Scientist: The target is the putative N-acetyltransferase YjaB: MGQHSVIHTPRQRDYVELTRVWEASVRATHDFLPDSYIELLKNLVLTRYLDAVMLVCTKDSRQRITGFAGVAVGKIEMLFIDPAHRGQGLGKQLLRYAMEQFNADQLDVNEQNTQALAFYLKQGFEVVGRSEVDGMDQPYPLLHMRLRQNQQRSQHA

The starting minibinder is: MEEIIRVLRRMWREFIRRVEQEGFSGEEKERELNRLLREMRDYARNNGLTEEDYREFLLEFLRLLQ

Backbone model:
């Protein structure tokens, strides 16, 4: 199962599964966050955040959700891949879909999530700003990223 | 508008500090979080933020990206 070619639109009945994918991804990539903070964010994702974005997801052959993205007003608010399905191009697939179908050209990433930062840099985004705290005023800095206008030209840095 | 958002952020900071210190159970956390979100929405509405302004605040506020 290489790249997934079909993007699905989750329904509200899928939110528990989406939140489990979110939690698995965050616990694998955000070891700098306290467990209590992840648990708080999990509740917010399930009860508020998923309702506030346009959602798309990928599924495996058994129809289980393997990754998803959330977009609002040109910004990729969420992009999470089940750790068991990483390395299969799902992140790139979902990101490209969001860029092409929702005109998404901005995102934020935790500064300490260096893997995600490297991924977005490779996809043509650049850092355009920094906040010392996250949106909830917690000490987890965010890098603000925007798609480079002329990313088709090679970057040798 | 900025003044209203500052109050909303203060309400959140106080809640987060309490959660970090007290270790709420999942059910307690959910109940307290829902109460706080209602209070924030009511405060915003009562002080003149549109639903669109509040939704935009909430998205920025809840932002956690990988």
């Amino acid at each position: 199962m290489g790249q997934h070619s079909v993007i699905h639109t989750p329904r509200q009945r899928d939110y528990v599964e989406l939140t489990r994918v979110w939690e698995a991804s965050v616990r694998a990539t955000h070891d700098f966050l306290p467990d209590s903070y992840i648990e708080l964010l999990k509740n917010l994702v399930l009860t508020r955040y998923l309702d506030a974005v346009m959602l798309v997801c990928t599924k495996d052959s058994r129809q289980r959700i393997t990754g998803f993205a959330g977009v609002a007003v040109g910004k990729i608010e969420m992009l999470f891949i089940d750790p068991a399905h990483r390395g299969q191009g799902l992140g790139k697939q979902l990101l490209r879909y969001a860029m092409e179908q929702f005109n998404a050209d901005q995102l934020d990433v935790n500064e300490q999530n260096t893997q995600a930062l490297a991924f977005y840099l490779k996809q043509g985004f650049e850092v355009v700003g920094r906040s010392e705290v996250d949106g909830m005023d917690q000490p987890y800095p965010l890098l603000h990223m925007r798609l480079r206008q002329n990313q088709q030209r090679s970057q040798h840095a | 508008m900025e003044e209203i958002i500052r109050v909303l952020r203060r309400m959140w900071r106080e809640f987060i500090r309490r959660v970090e210190q007290e270790g709420f159970s999942g059910e307690e956390k959910e109940r307290e979080l829902n109460r706080l979100l209602r209070e924030m929405r009511d405060y915003a509405r009562n002080n003149g933020l549109t639903e669109e302004d509040y939704r935009e605040f909430l998205l920025e506020f809840l932002r956690l990206l990988q």

Colleague: All structures and effects of substitutions here are computed predictions, not measurements.

Scientist: The first round is Leu58→Ile in the binder's third helix, where leucine has no steady target contact. What happens?

Colleague: It is computed to be neutral, so the starting design remains our baseline. Ile58 only grazes target Arg48, perhaps too lightly to matter.

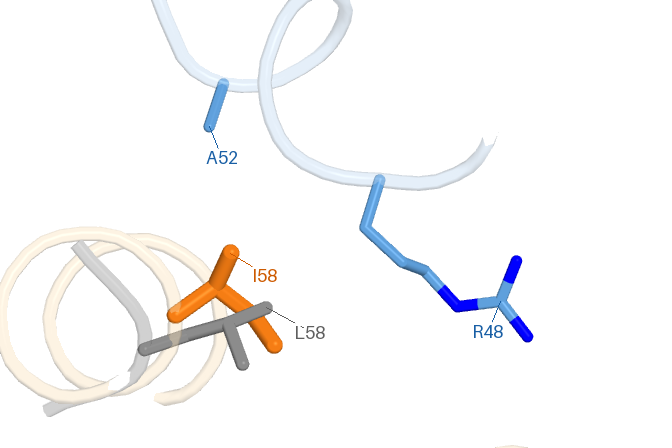
Leu58→Ile near target Arg48 and Ala52, with the old side chain gray, the new one orange and target residues blue. Only one of the repeated predictions is pictured each time, with dashes for its possible hydrogen bonds; only those that persist from model to model count as bonds in the text.

Scientist: What about Trp12→Phe with Leu62→Val? Trp12, in the first helix, rests on target Leu40 and Met136 and hydrogen-bonds to the latter's backbone. Leu62, in the third, meets target Leu44 and Tyr49.

Colleague: The pair is computed to be unfavorable and is dropped. No reliable pose emerges. Both side chains shrink, and phenylalanine lacks tryptophan's hydrogen-bond donor, so either could be responsible.

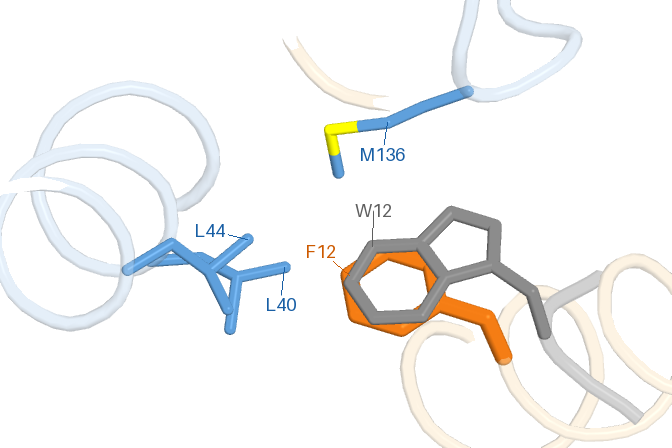
Trp12→Phe beside target Leu40, Leu44 and Met136.

Scientist: And Leu59→Arg with Leu64→Gly? Leu59, in the third helix, touches target Tyr49 and Ala52; Leu64, in the binder's tail, touches target Leu41.

Colleague: Together they are computed to be favorable and enter the baseline. Arg59 keeps leucine's partners, adds target Val53, Ala72 and Glu77, and hydrogen-bonds to Ala52's backbone. Gly64 instead brushes the target strand around Asn110. Arginine's long, polar-tipped chain may suit this partly acidic patch, while glycine may let the tail bend, but their effects aren't separated.

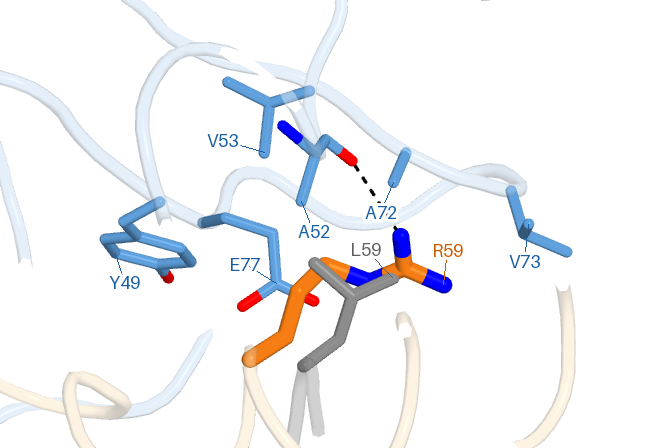
Leu59→Arg among target Tyr49, Ala52, Val53, Ala72 and Glu77.

Scientist: Next come Trp12→Met and Leu33→Asn. Trp12 lies against target Leu40 and Met136, and Leu33, in the second helix, against target Leu40 and Asn43.

Colleague: This round is computed to be strongly unfavorable, and the baseline stands. The binder cannot be placed with confidence. Losing a broad ring while making its neighbor polar plausibly strips the hydrophobic cover from target Leu40.

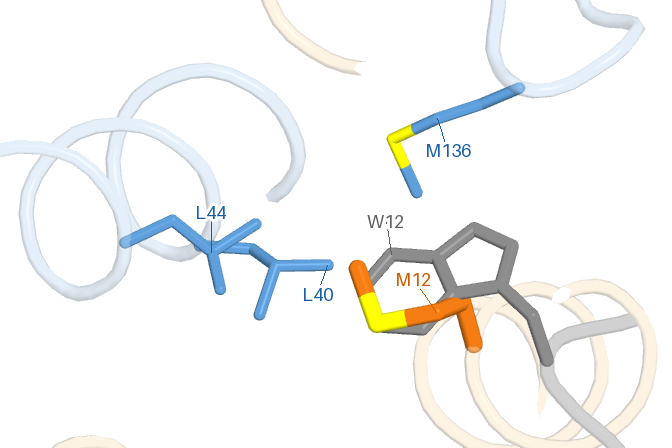
Trp12→Met beside target Leu40, Leu44 and Met136.

Scientist: How do Arg9→Val and Leu62→Phe fare? Arg9, in the first helix, forms a salt bridge with target Asp137 and a hydrogen bond to the Gly135 backbone. Leu62 contacts target Tyr49.

Colleague: They are computed to be unfavorable, so neither stays. Val9 has no lasting contact, while Phe62 spreads over target Leu44, Arg48, Tyr49 and Met136. The lost polar bonds may outweigh the added packing, or the ring itself may fit poorly.

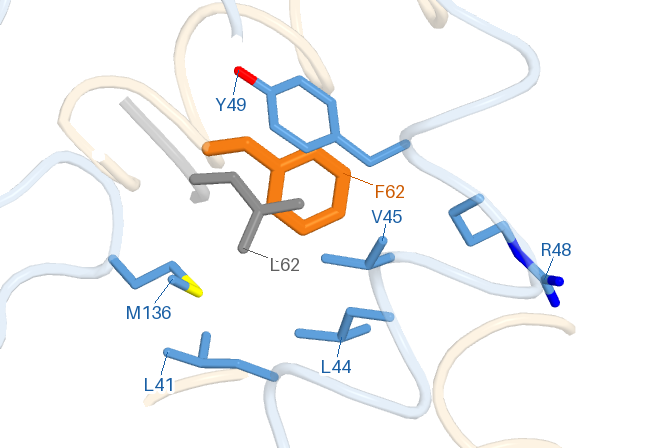
Leu62→Phe among target Leu44, Arg48, Tyr49 and Met136.

Scientist: What of Leu65→Pro in the tail, where leucine touches target Leu41?

Colleague: The computed effect is neutral, and leucine stays. Pro65 keeps that contact and adds target Val26, His30 and Leu33. The tail apparently tolerates a constrained backbone here, though the contacts don't explain why nothing is gained.

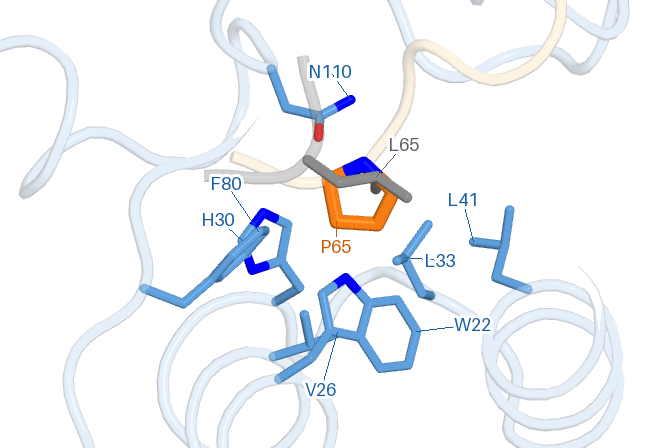
Leu65→Pro near target Val26, His30, Leu33 and Leu41.

Scientist: Then Glu30→Ala with Phe61→Leu? Glu30, in the second helix, hydrogen-bonds to target Asn43, and Phe61, in the third, leans on target Met136.

Colleague: That combination is computed to be unfavorable and is set aside. Ala30 only skims Asn43. Leu61 still meets Met136 and adds a backbone hydrogen bond, but binder Trp12 loses target Leu40. Either the missing glutamate bond or looser aromatic packing could account for it.

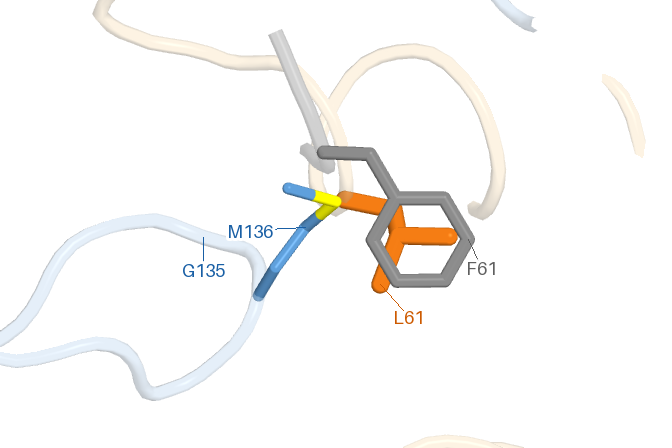
Phe61→Leu beside target Gly135 and Met136.

Scientist: Consider Leu37→Tyr with Gln66→Glu. Leu37, in the second helix, sits against target Leu44 and Arg48. The terminal Gln66 touches target Met78 and hydrogen-bonds to His30, Asp108, Asn113 and Tyr120.

Colleague: These are computed to be strongly unfavorable, and both are discarded. Without a trustworthy pose, reasons are tentative. Glutamate loses the amide's hydrogen-bond donor and brings negative charge near target Asp108, while tyrosine may crowd the helix contact.

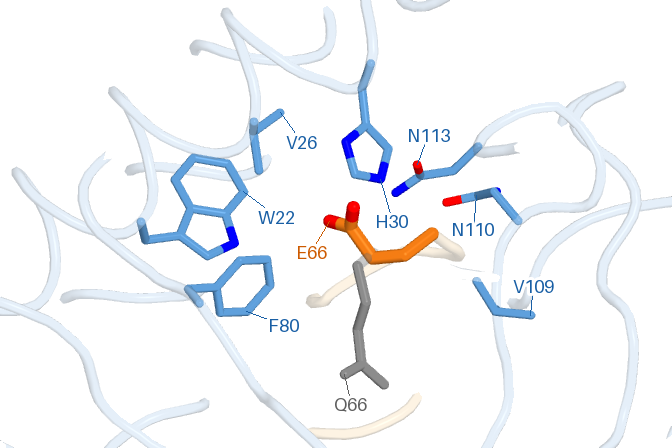
Gln66→Glu, laid onto the earlier design's pose, near target His30, Phe80, Asn110 and Asn113.

Scientist: What about Leu62→Met and Leu65→Ile? Those leucines contact target Tyr49 and Leu41, respectively.

Colleague: The pair is computed to be favorable and joins the baseline. Both contacts persist, with Met62 adding target Leu44 and Ile65 adding target Trp22. Binder Gln66 also gains target Phe80 and a backbone hydrogen bond with Asn110. The reshaped hydrophobic side chains may seat the tail better, though neither can be credited alone.

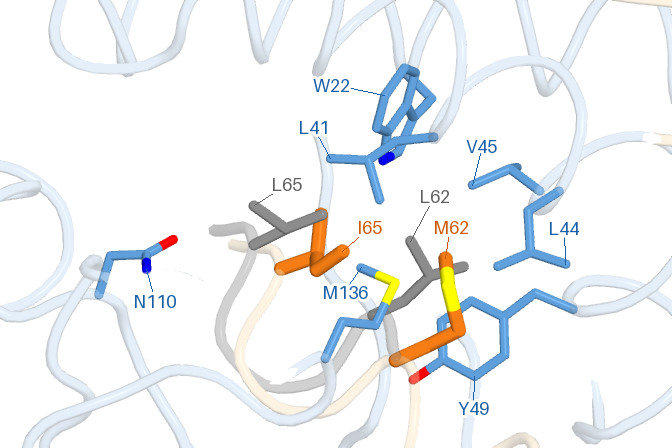
Leu65→Ile and Leu62→Met among target Trp22, Leu41, Leu44 and Tyr49.

Scientist: And Met62→Val alone, with methionine resting on target Leu44 and Tyr49?

Colleague: It is computed to be unfavorable, so methionine remains. Val62 has the same partners, but binder Gln66 loses its backbone bond with target Asn110. A short, branched residue, less suited to a helix, may shift the tail that follows.

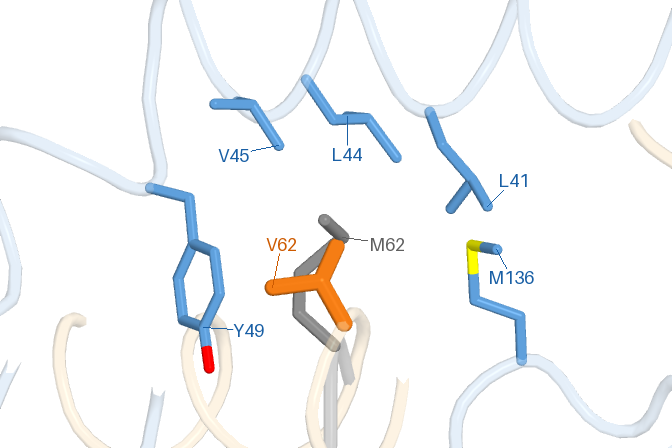
Met62→Val near target Leu41, Leu44 and Tyr49.

Scientist: Now Leu37→Tyr comes with Gln66→Ser. Leu37 meets target Leu44 and Arg48. Gln66 lies against target Phe80 and Tyr120, hydrogen-bonding to His30, Leu79, Asp108, Asn110 and Tyr120.

Colleague: The result is computed to be unfavorable, leaving the baseline unchanged. Tyr37 keeps leucine's partners, whereas Ser66 only touches target Met78. Serine is probably too short to sustain the network, although tyrosine may contribute to the loss.

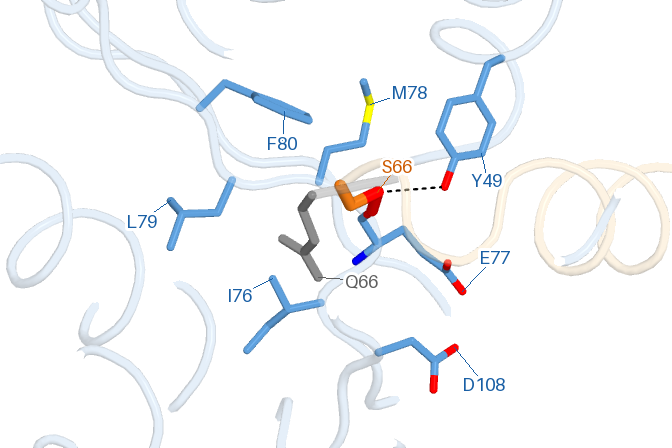
Gln66→Ser near target Met78, Leu79, Phe80 and Asp108.

Scientist: How about Arg13→Asn with Gly64→Ala? Arg13, in the first helix, forms a salt bridge with target Asp137. Gly64 lightly brushes target Asp108, Val109, Asn110 and Leu142.

Colleague: They are computed to be unfavorable and aren't kept. Asn13 loses the bridge, Ala64 turns toward target Leu41, Asp134 and Met136, and binder Gln66 leaves target Phe80. The cost may come from the lost charge, a rerouted tail, or both.

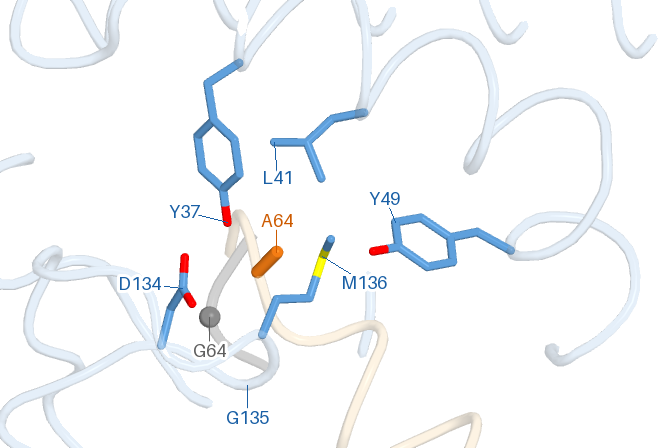
Gly64→Ala, with the old binder laid onto the new pose, near target Leu41, Asp134 and Met136.

Scientist: And Arg59→Leu with Gly64→Ile? Arg59 bonds to the backbone of target Ala52 and touches Val53, Ala72 and Glu77, while Gly64 has those same light contacts.

Colleague: This pair is computed to be strongly unfavorable, so the baseline holds. Leu59 retains much of the packing but loses the hydrogen bond. Ile64 settles against target Leu41 and the Asp134 to Met136 loop, and binder Gln66 again leaves target Phe80. That suggests a side chain at 64 displaces the tail, though losing arginine could matter too.

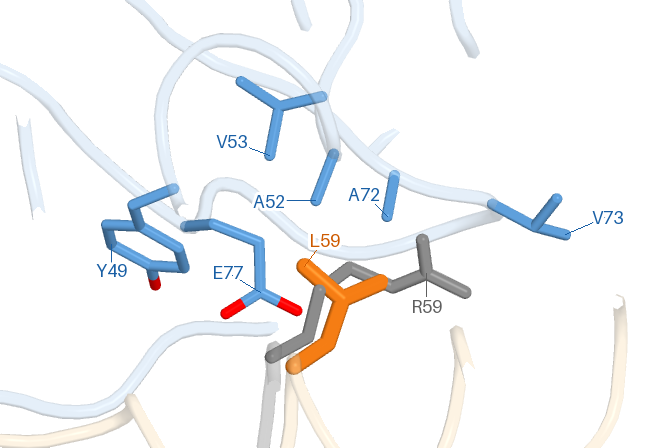
Arg59→Leu among target Tyr49, Ala52, Ala72 and Glu77.

Scientist: What does Leu58→Ile do on this baseline, where leucine just grazes target Arg48 and Tyr49?

Colleague: It is computed to be strongly favorable and is carried forward. Ile58 nestles against target Arg48, Tyr49 and Ala52, and binder Asn34 gains a hydrogen bond to target Asn43. The same substitution is neutral in the starting design, so the intervening changes probably position the helix where isoleucine's branch can fit.

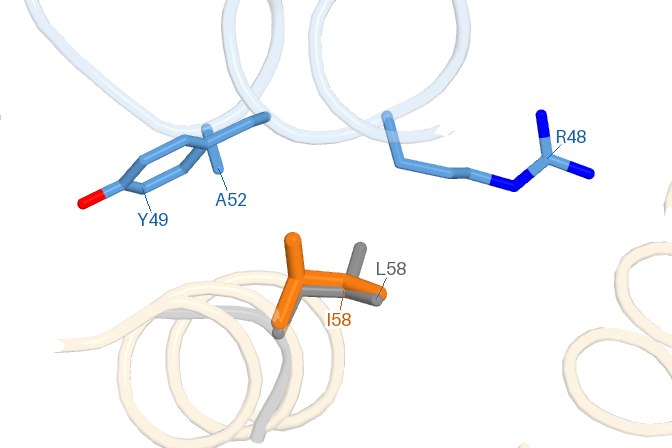
Leu58→Ile beside target Arg48, Tyr49 and Ala52.

Scientist: What about Leu37→Met, where leucine lies on target Leu44 and Arg48?

Colleague: That is computed to be neutral, and leucine stays. Met37 keeps both partners, suggesting that a flexible hydrophobic chain of similar size does the same job.

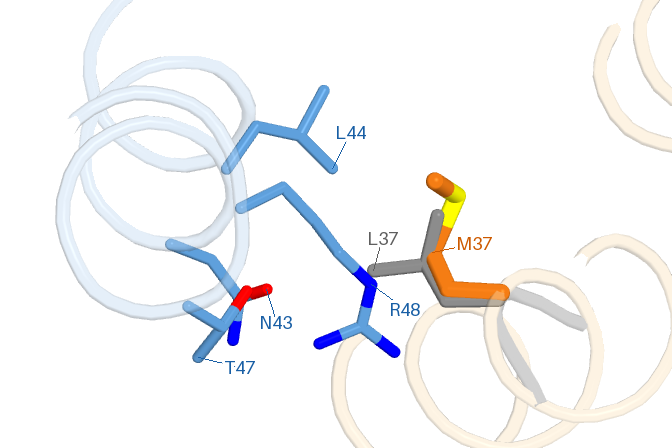
Leu37→Met beside target Leu44 and Arg48.

Scientist: And Ile16→Ala together with Leu37→Met? Leu37 has those same partners, and Ile16, in the first helix, only skims target Leu40 and Gln138.

Colleague: The pair is also computed to be neutral and isn't adopted. Ala16 makes no steady contact, and Met37 packs as before. Position 16 seems peripheral.

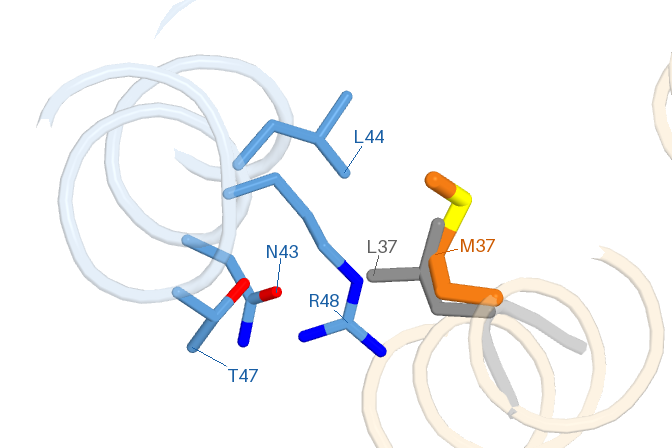
Leu37→Met near target Asn43, Leu44, Thr47 and Arg48.

Scientist: Which design is best overall?

Colleague: The one carrying Leu58→Ile, Leu59→Arg, Leu62→Met, Leu64→Gly and Leu65→Ile. It is computed to be far more favorable than the start, with a confidently predicted interface. Its sequence is: MEEIIRVLRRMWREFIRRVEQEGFSGEEKERELNRLLREMRDYARNNGLTEEDYREFIREFMRGIQ

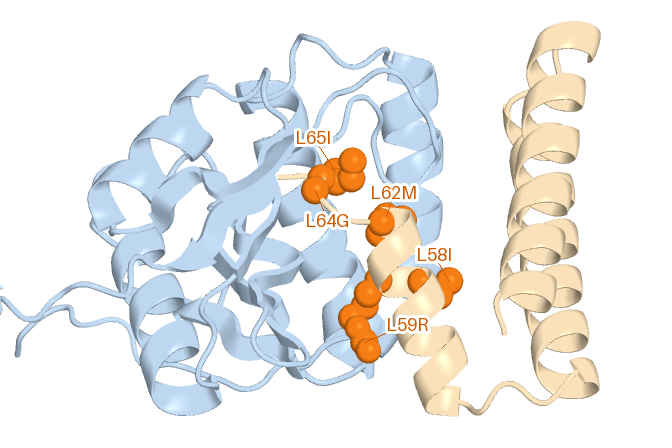
The final complex, with the target pale blue, the binder pale orange and side chains that differ from the start as orange spheres.

Scientist: So what does this target want from a binder?

Colleague: The predictions favor hydrophobic cover along the target surface from Leu40 to Ala52, supplied by binder Trp12, Leu33, Leu37, Ile58, Phe61, Met62 and Ile65, with the two aromatic rings also meeting target Met136. Shape matters: methionine beats valine at 62, and isoleucine beats leucine at 58 once the other substitutions are present.

Around that core, they favor binder Arg9 near target Asp137, Arg59 reaching the backbone of target Ala52, and polar Glu30 and Asn34 facing target Asn43. In the tail, they favor a flexible Gly64 and a Gln66 that hydrogen-bonds to target Leu79, Asp108 and Tyr120. Binder position 16 tolerates alanine, and 37 tolerates methionine.

They argue against shrinking the binder's aromatic residues, making 33 polar, putting tyrosine at 37, removing the arginines at 9, 13 or 59, adding a side chain at 64, or replacing Gln66 with glutamate or serine. Those warnings all come from paired substitutions, so each is less certain on its own.